# A minibinder against O-acetyl-ADP-ribose deacetylase

The starting design was a helical minibinder of 82 residues, lying across a loop-rich face of its target, O-acetyl-ADP-ribose deacetylase.

Target sequence: MPLEIVQGDITKMKVDAVVNAANRSLMMGGGVCGAIFRAAGVKALQAECDGIGYCRMGGAVITRGYALDAKYVIHTVGPVWQGGEYREEQILTASYTNSLNLALAHKLHSIAFPLISAGIFGYPAKEAIRVAVSAIRRFPHLHDMKVYLVLFDRETFELAEGI

Starting binder: QKEFNEEDEEYYEKLQWAKEFLFAMKEFGMDEELYKKFEKILEKARKLFKEGAEPEKLEEAFEELMEMMMYVKEELYEKIMQ

A model of the two together, with the target as the first chain:
Amino acid sequence: MPLEIVQGDITKMKVDAVVNAANRSLMMGGGVCGAIFRAAGVKALQAECDGIGYCRMGGAVITRGYALDAKYVIHTVGPVWQGGEYREEQILTASYTNSLNLALAHKLHSIAFPLISAGIFGYPAKEAIRVAVSAIRRFPHLHDMKVYLVLFDRETFELAEGI
Amino acid sequence: QKEFNEEDEEYYEKLQWAKEFLFAMKEFGMDEELYKKFEKILEKARKLFKEGAEPEKLEEAFEELMEMMMYVKEELYEKIMQ
Repeated sequence: MPLEIVQGDITKMKVDAVVNAANRSLMMGGGVCGAIFRAAGVKALQAECDGIGYCRMGGAVITRGYALDAKYVIHTVGPVWQGGEYREEQILTASYTNSLNLALAHKLHSIAFPLISAGIFGYPAKEAIRVAVSAIRRFPHLHDMKVYLVLFDRETFELAEGI
Repeated sequence: QKEFNEEDEEYYEKLQWAKEFLFAMKEFGMDEELYKKFEKILEKARKLFKEGAEPEKLEEAFEELMEMMMYVKEELYEKIMQ
């Protein structure tokens, strides 16, 4: 199965890349972003991110994974939820698609996603899951890649059951 | 779904970017007085944008927002890297 939904800690995934739910400044944040930075090594990862400088909403950039089991971190910026009328679904879809294309371009064979935009950015969890699953399942090169959607808490994981 | 011309797209992106800093200030427990000042400036820019205010008013509000955002970014970076 090319897509697997798991409950767990994304920083522990043994994959080629983990995806960071990043901000545009590529600065260490809270939540999943903070966990990834701490696990990778804050100073080293932040220094590489500073060299890139910026990531546009819906875009993706790649860095080394440093102390993570993953070889790389792919940083992507999902939308801040504004109620659904500001193309949030389209932008969030682009975050998944652009991250997958970046992984493919680097010849990676496995990638782990958090639930992008569902934390402090406010995207409703059930809708965010639906967007994630749809974007990943429709990826044309999915047969070449093992993709994990890693959901941290049990409530969110239970929302994903039956999708 | 709302459509924006190129100028409105640029303003919208700046509002989103500023909101990311507002979230980060809360997550890292930045000074409350600084938080409220930034929030006020952001809300002023957001309201003028939503109202379709005069270009000069929009430019002035967004210049103030960007200046304050750069200050907040530096303070936040120092807090995070400690």

The binder's N-terminal loop ran beside target G84 to R87. Helix 1 crossed target R24 and a hydrophobic patch formed by V80, I120 and F121, while helix 3 reached target M27, M28, K43, Q46 and D50. All structures and binding effects here were computed rather than measured, and may be mistaken.

## Helix 1 and the flanking contacts

E13D/A24L read as a gain for predicted binding. Binder E13 had made a backbone hydrogen bond to target R24, whereas the shorter D13 formed a salt bridge with it. Binder L24 brushed target N23, M28 and G29, where alanine had made no lasting contact. Either substitution could have helped, and both were carried into the current lead.

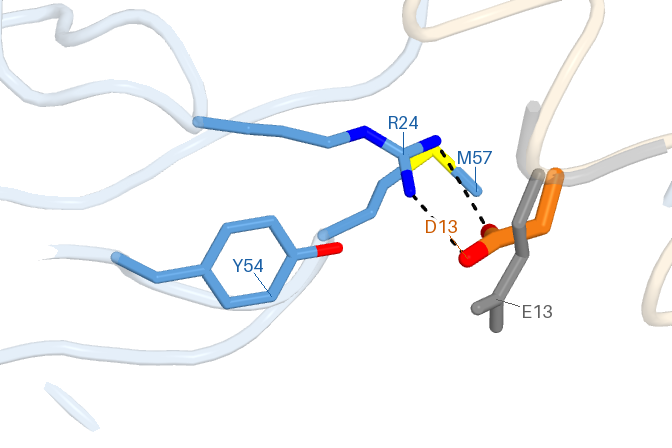
E13D near target R24, Y54 and M57, with the old side chain gray, the new one orange and target residues blue. Throughout, dashed lines are the polar contacts of just the one model drawn; only those that persist from model to model count as bonds in the text.

In the F4W/M81E design, the modelled hold on the target was far weaker. Binder W4 still rested against target Y86, but nearby backbone hydrogen bonds to target G84 and E85 disappeared. Binder E81 gave up methionine's packing against target K43 and Q46, so both ends of the interface had been disturbed.

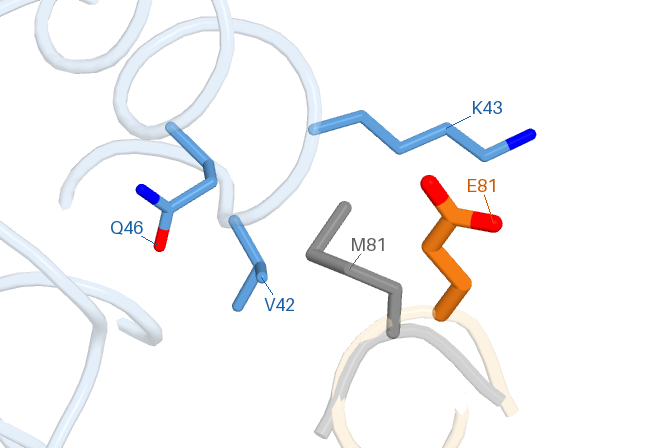
M81E beside target V42, K43 and Q46.

With F23M, the binder was predicted to rank below the current lead. Methionine met the same target residues, V80, I120 and F121, so the contacts alone did not explain the loss. A flexible chain may have fitted this patch less snugly than a flat ring.

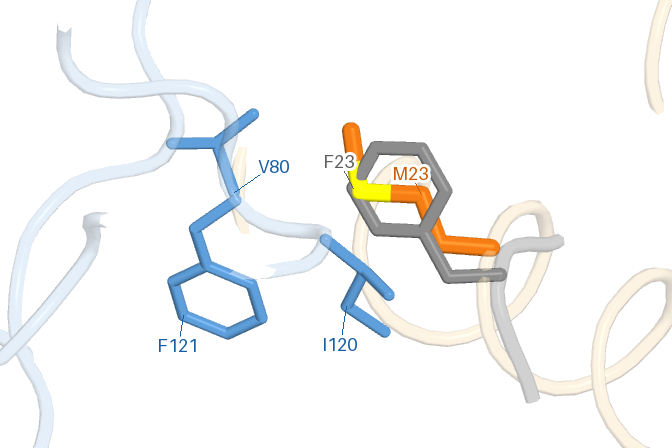
F23M against target V80, I120 and F121.

For Y77H, the predicted call was enhanced binding. Histidine kept tyrosine's hydrogen bond to target D50 while shedding its packing against Q46 and D50. Binder I80 gained contact with target M27 and Q46, suggesting that the smaller ring let helix 3 settle differently, although binder E27 and F28 lost some contacts. H77 joined the current lead.

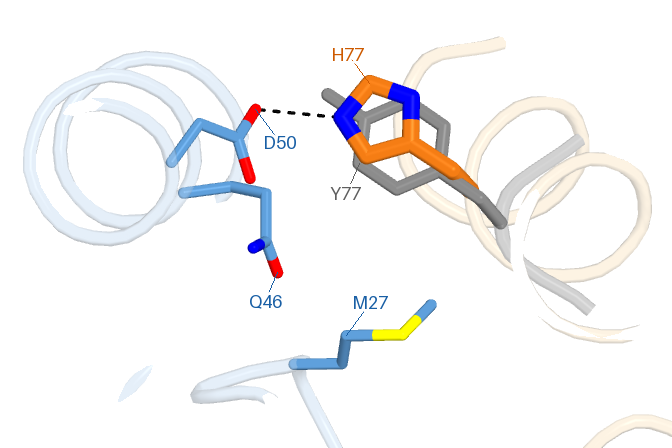
Y77H among target M27, Q46 and D50.

## The binder's termini and the face of helix 1

For K2L/E27K, the expected strength of binding shrank sharply. Binder K2 had paired backbones with target E85 and leaned on Y86, while binder E27 lay against target G30. The design could not be placed reliably on the target, leaving its new contacts unknown.

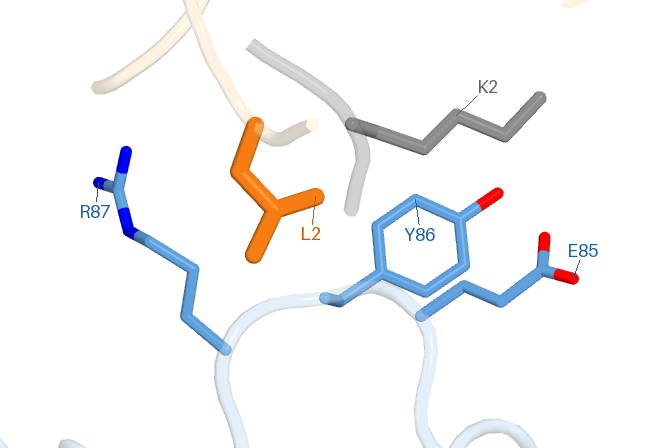
K2L laid onto the earlier design's pose, near target E85, Y86 and R87.

The computed outcome for Y12Q/K73L, against the current lead, was a large loss. Binder Y12 had set its ring against target Y86, and binder K73 had grazed target S25 and M27. Losing the aromatic contact was a plausible cause, but again no trustworthy arrangement emerged.

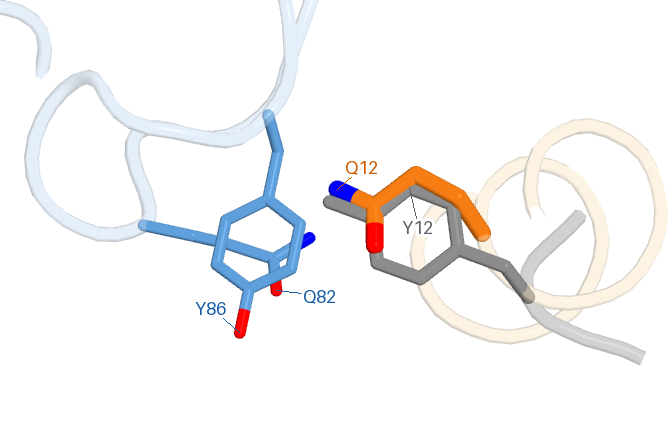
Y12Q near target Q82 and Y86.

D13E/F23I amounted to a large loss for predicted binding. Binder E13 retained the salt bridge to target R24, while binder I23 reached target I120 and F121 but no longer V80. The shorter, branched side chain may have covered too little of the patch, though neither substitution was tried alone.

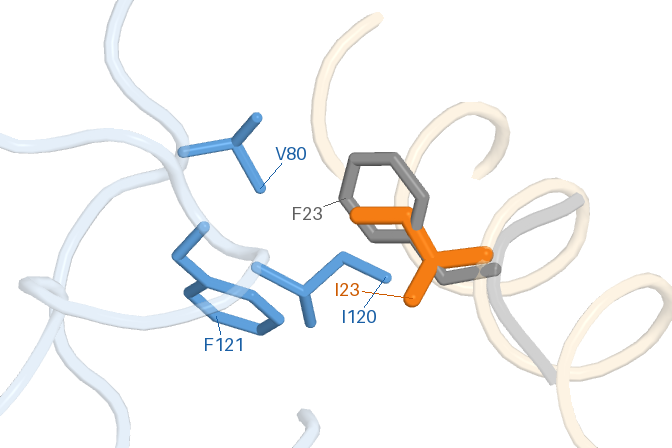
F23I beside target V80, I120 and F121.

In the F23Y design, the modelled grip was weaker. The ring still contacted target V80, I120 and F121, and a new salt bridge from binder E3 to target R87 did not compensate. Perhaps the added hydroxyl was poorly suited to these nonpolar surroundings.

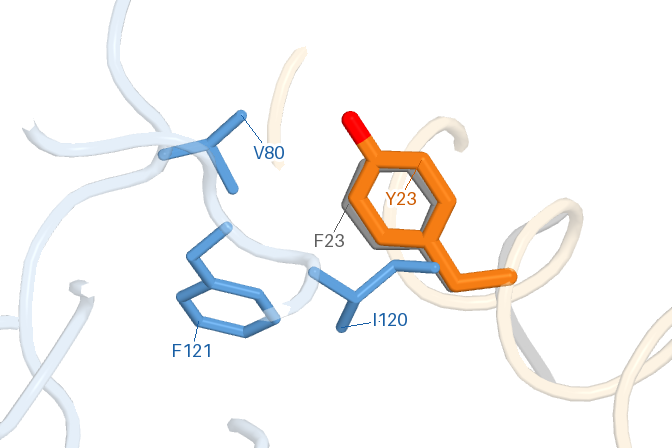
F23Y against target V80, I120 and F121.

With Q82N, the binder was expected to rank alongside the current lead, which was retained. The binder's terminal Q82 had only skimmed target K43, and asparagine made no persistent contact, so there was apparently little to lose.

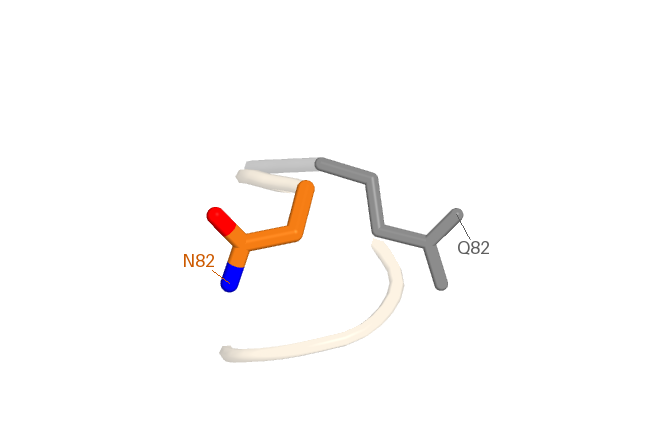
Binder Q82N, with no target residue close enough to be drawn.

For Q1E/E20K, the prediction was reduced binding. Binder Q1 had hydrogen bonded to the backbone of target G84 and R87. Binder E20 had nestled among target N23, R24 and F121, forming a salt bridge with R24. Neither replacement held a contact, and the binder sat differently, possibly because lysine put a positive charge opposite the arginine.

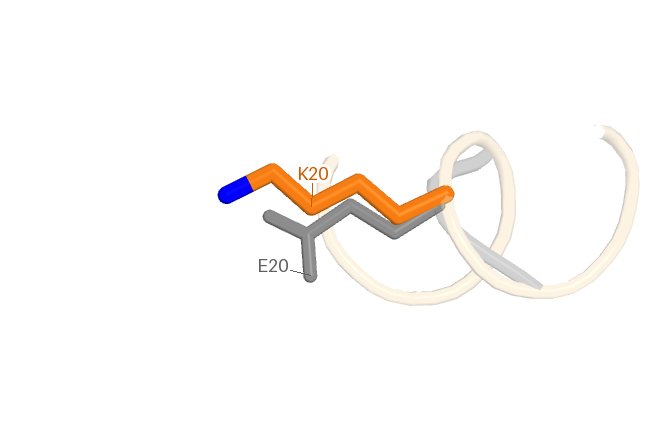
E20K with the old binder laid onto the new pose and no target residue near enough to be drawn.

For F21Y/L24F, computed binding strength fell steeply. Binder Y21 turned a faint contact with target S25 into a hydrogen bond. Binder F24 pressed against target N23 and G29, where leucine had lightly touched these along with M27 and M28. The contacts gave no clear explanation, although the added bulk might have crowded this loop.

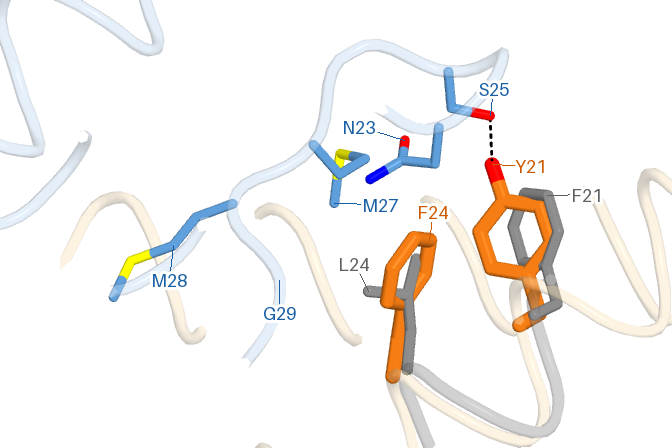
F21Y/L24F beside target N23, S25, M27, M28 and G29.

## Around target Y86, R24 and G30

The predicted outcome for F4I, relative to the current lead, was a loss. Isoleucine still met target Y86, but binder K2 no longer did, and binder Q1 lost its hydrogen bonds to target G84 and R87. Since the design containing W4 had also loosened this region, phenylalanine may have had the shape needed to position the binder's loop.

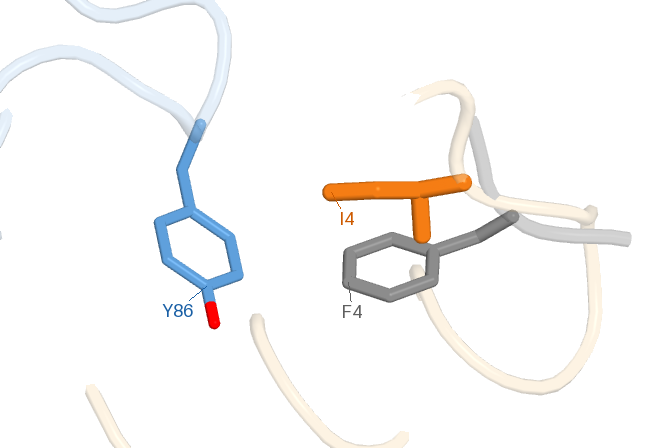
F4I next to target Y86.

Y12W/W17Y came out as a gain for modelled binding. The broader ring of binder W12 kept the contact with target Y86 and extended to target Q82. Binder Y17 preserved tryptophan's packing against target R24 and Y54 and its hydrogen bond to S25. Elsewhere, binder L76 met target M27, while binder Q16 lost a hydrogen bond to target V80. The credit could not be divided, and both substitutions entered the current lead.

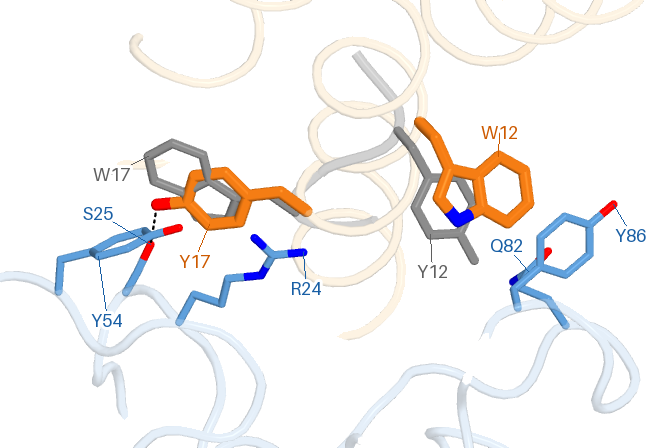
Y12W/W17Y among target R24, S25, Y54, Q82 and Y86.

In the F4L/R46F design, the predicted hold was much weaker. Binder L4 lost phenylalanine's contact with target Y86, consistent with a preference for that ring. Binder position 46, on helix 2, made no lasting target contact before or after, but an effect on the binder's own fold remained possible.

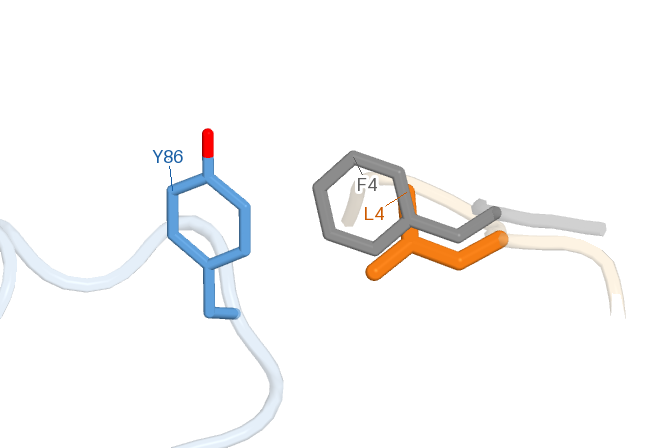
F4L near target Y86.

With K2R/E27Q, the binder was predicted to rank far below the current lead. Binder R2 added a hydrogen bond to target Y86, and binder Q27 added one to the backbone of target G30 while also reaching I120. However, binder Q1, W12 and K73 lost contacts with target G84, Q82 and M27, respectively. Those losses may have outweighed the local additions.

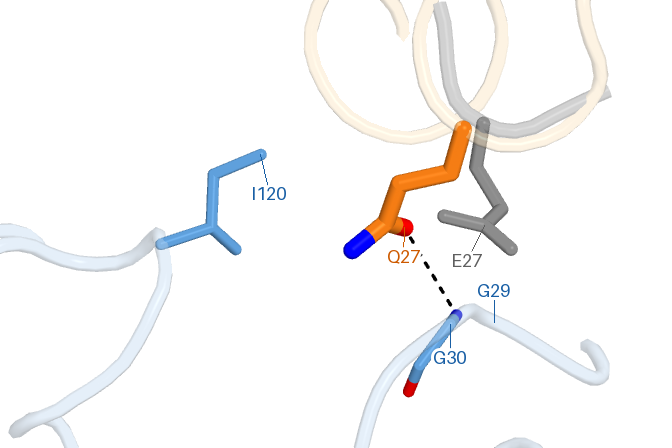
E27Q beside target G29, G30 and I120.

For E20Q, the computed call was greatly reduced binding. Glutamine kept the contacts with target N23 and F121 and the hydrogen bond to the R24 backbone, but lost the salt bridge and packing with R24. Contacts of binder Q16 and Y17 also shifted. Because glutamine is close to glutamate in size but neutral, this design gave the clearest evidence that the charge mattered.

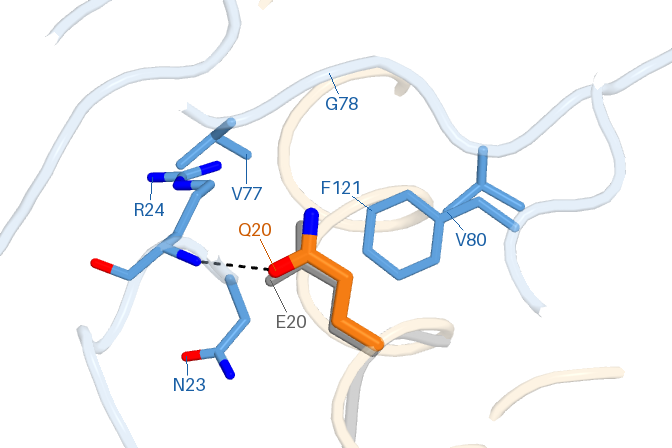
E20Q among target residues including N23, R24, V80 and F121.

For E27S/Q82M, expected binding strength dropped markedly. The short binder S27 only grazed target G30, against which glutamate had rested, and binder M82 lost a faint contact with target K43. The earlier tolerance of Q82N made position 27 the likelier cause, without proving it.

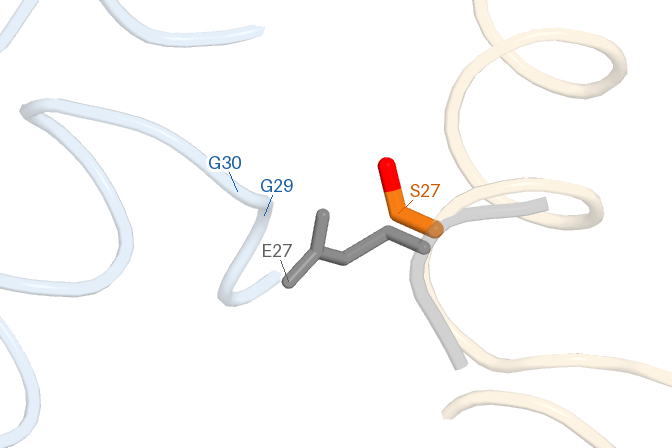
E27S near target G29 and G30.

The modelled outcome for K2M/F28Y, compared with the current lead, was a large loss. Binder M2 kept lysine's contacts and added packing against target E85, while binder Y28 stayed on target M28 and added a hydrogen bond to its backbone. Yet binder Q1 and D13 lost hydrogen bonds to target G84 and R24, and binder W12 left target Q82, which may have contributed.

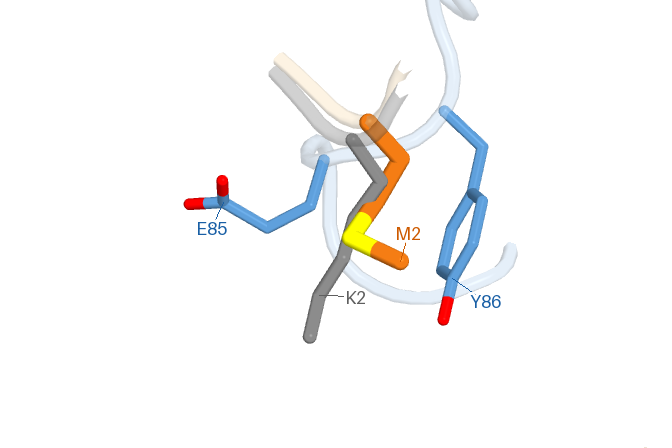
K2M beside target E85 and Y86.

## The whole interface

The best design overall carried E13D/A24L, Y77H and Y12W/W17Y. It was predicted to bind far better than the start, with a confidently modelled interface.

Final binder: QKEFNEEDEEYWDKLQYAKEFLFLMKEFGMDEELYKKFEKILEKARKLFKEGAEPEKLEEAFEELMEMMMYVKEELHEKIMQ

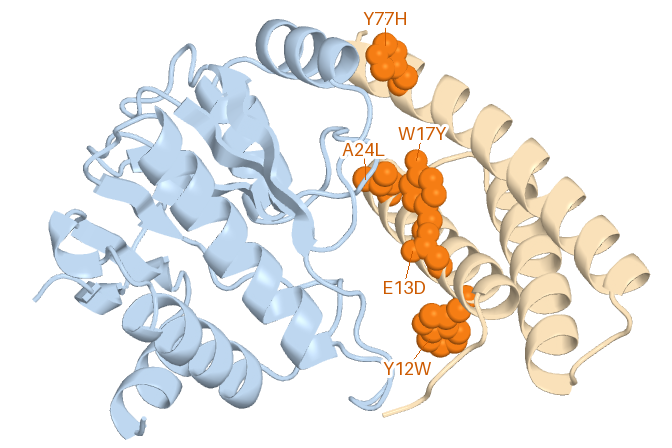
The final complex, with the target pale blue, the binder pale orange and side chains that differ from the start as orange spheres.

On helix 1, the predictions favored acidic side chains facing target R24, most clearly binder E20, accompanied by D13. They preferred phenylalanine at binder position 23 for the target's V80, I120 and F121 patch, and at position 4 against target Y86. The binder's aromatic W12 and Y17 were favored as a pair. On helix 3, histidine at position 77 suited target D50, with hydrophobic binder L76, I80 and M81 covering the neighboring surface.

The predictions disfavored neutralizing or reversing the charge of binder E20, and every replacement tried for F4 or F23, even similar ones. Designs that altered binder Q1, K2 or E27, enlarged F21 and L24, or carried M81E or Y12Q/K73L also fared worse, though that evidence came only from paired substitutions. Added hydrogen bonds were no guarantee of better predicted binding, particularly when existing contacts slipped elsewhere.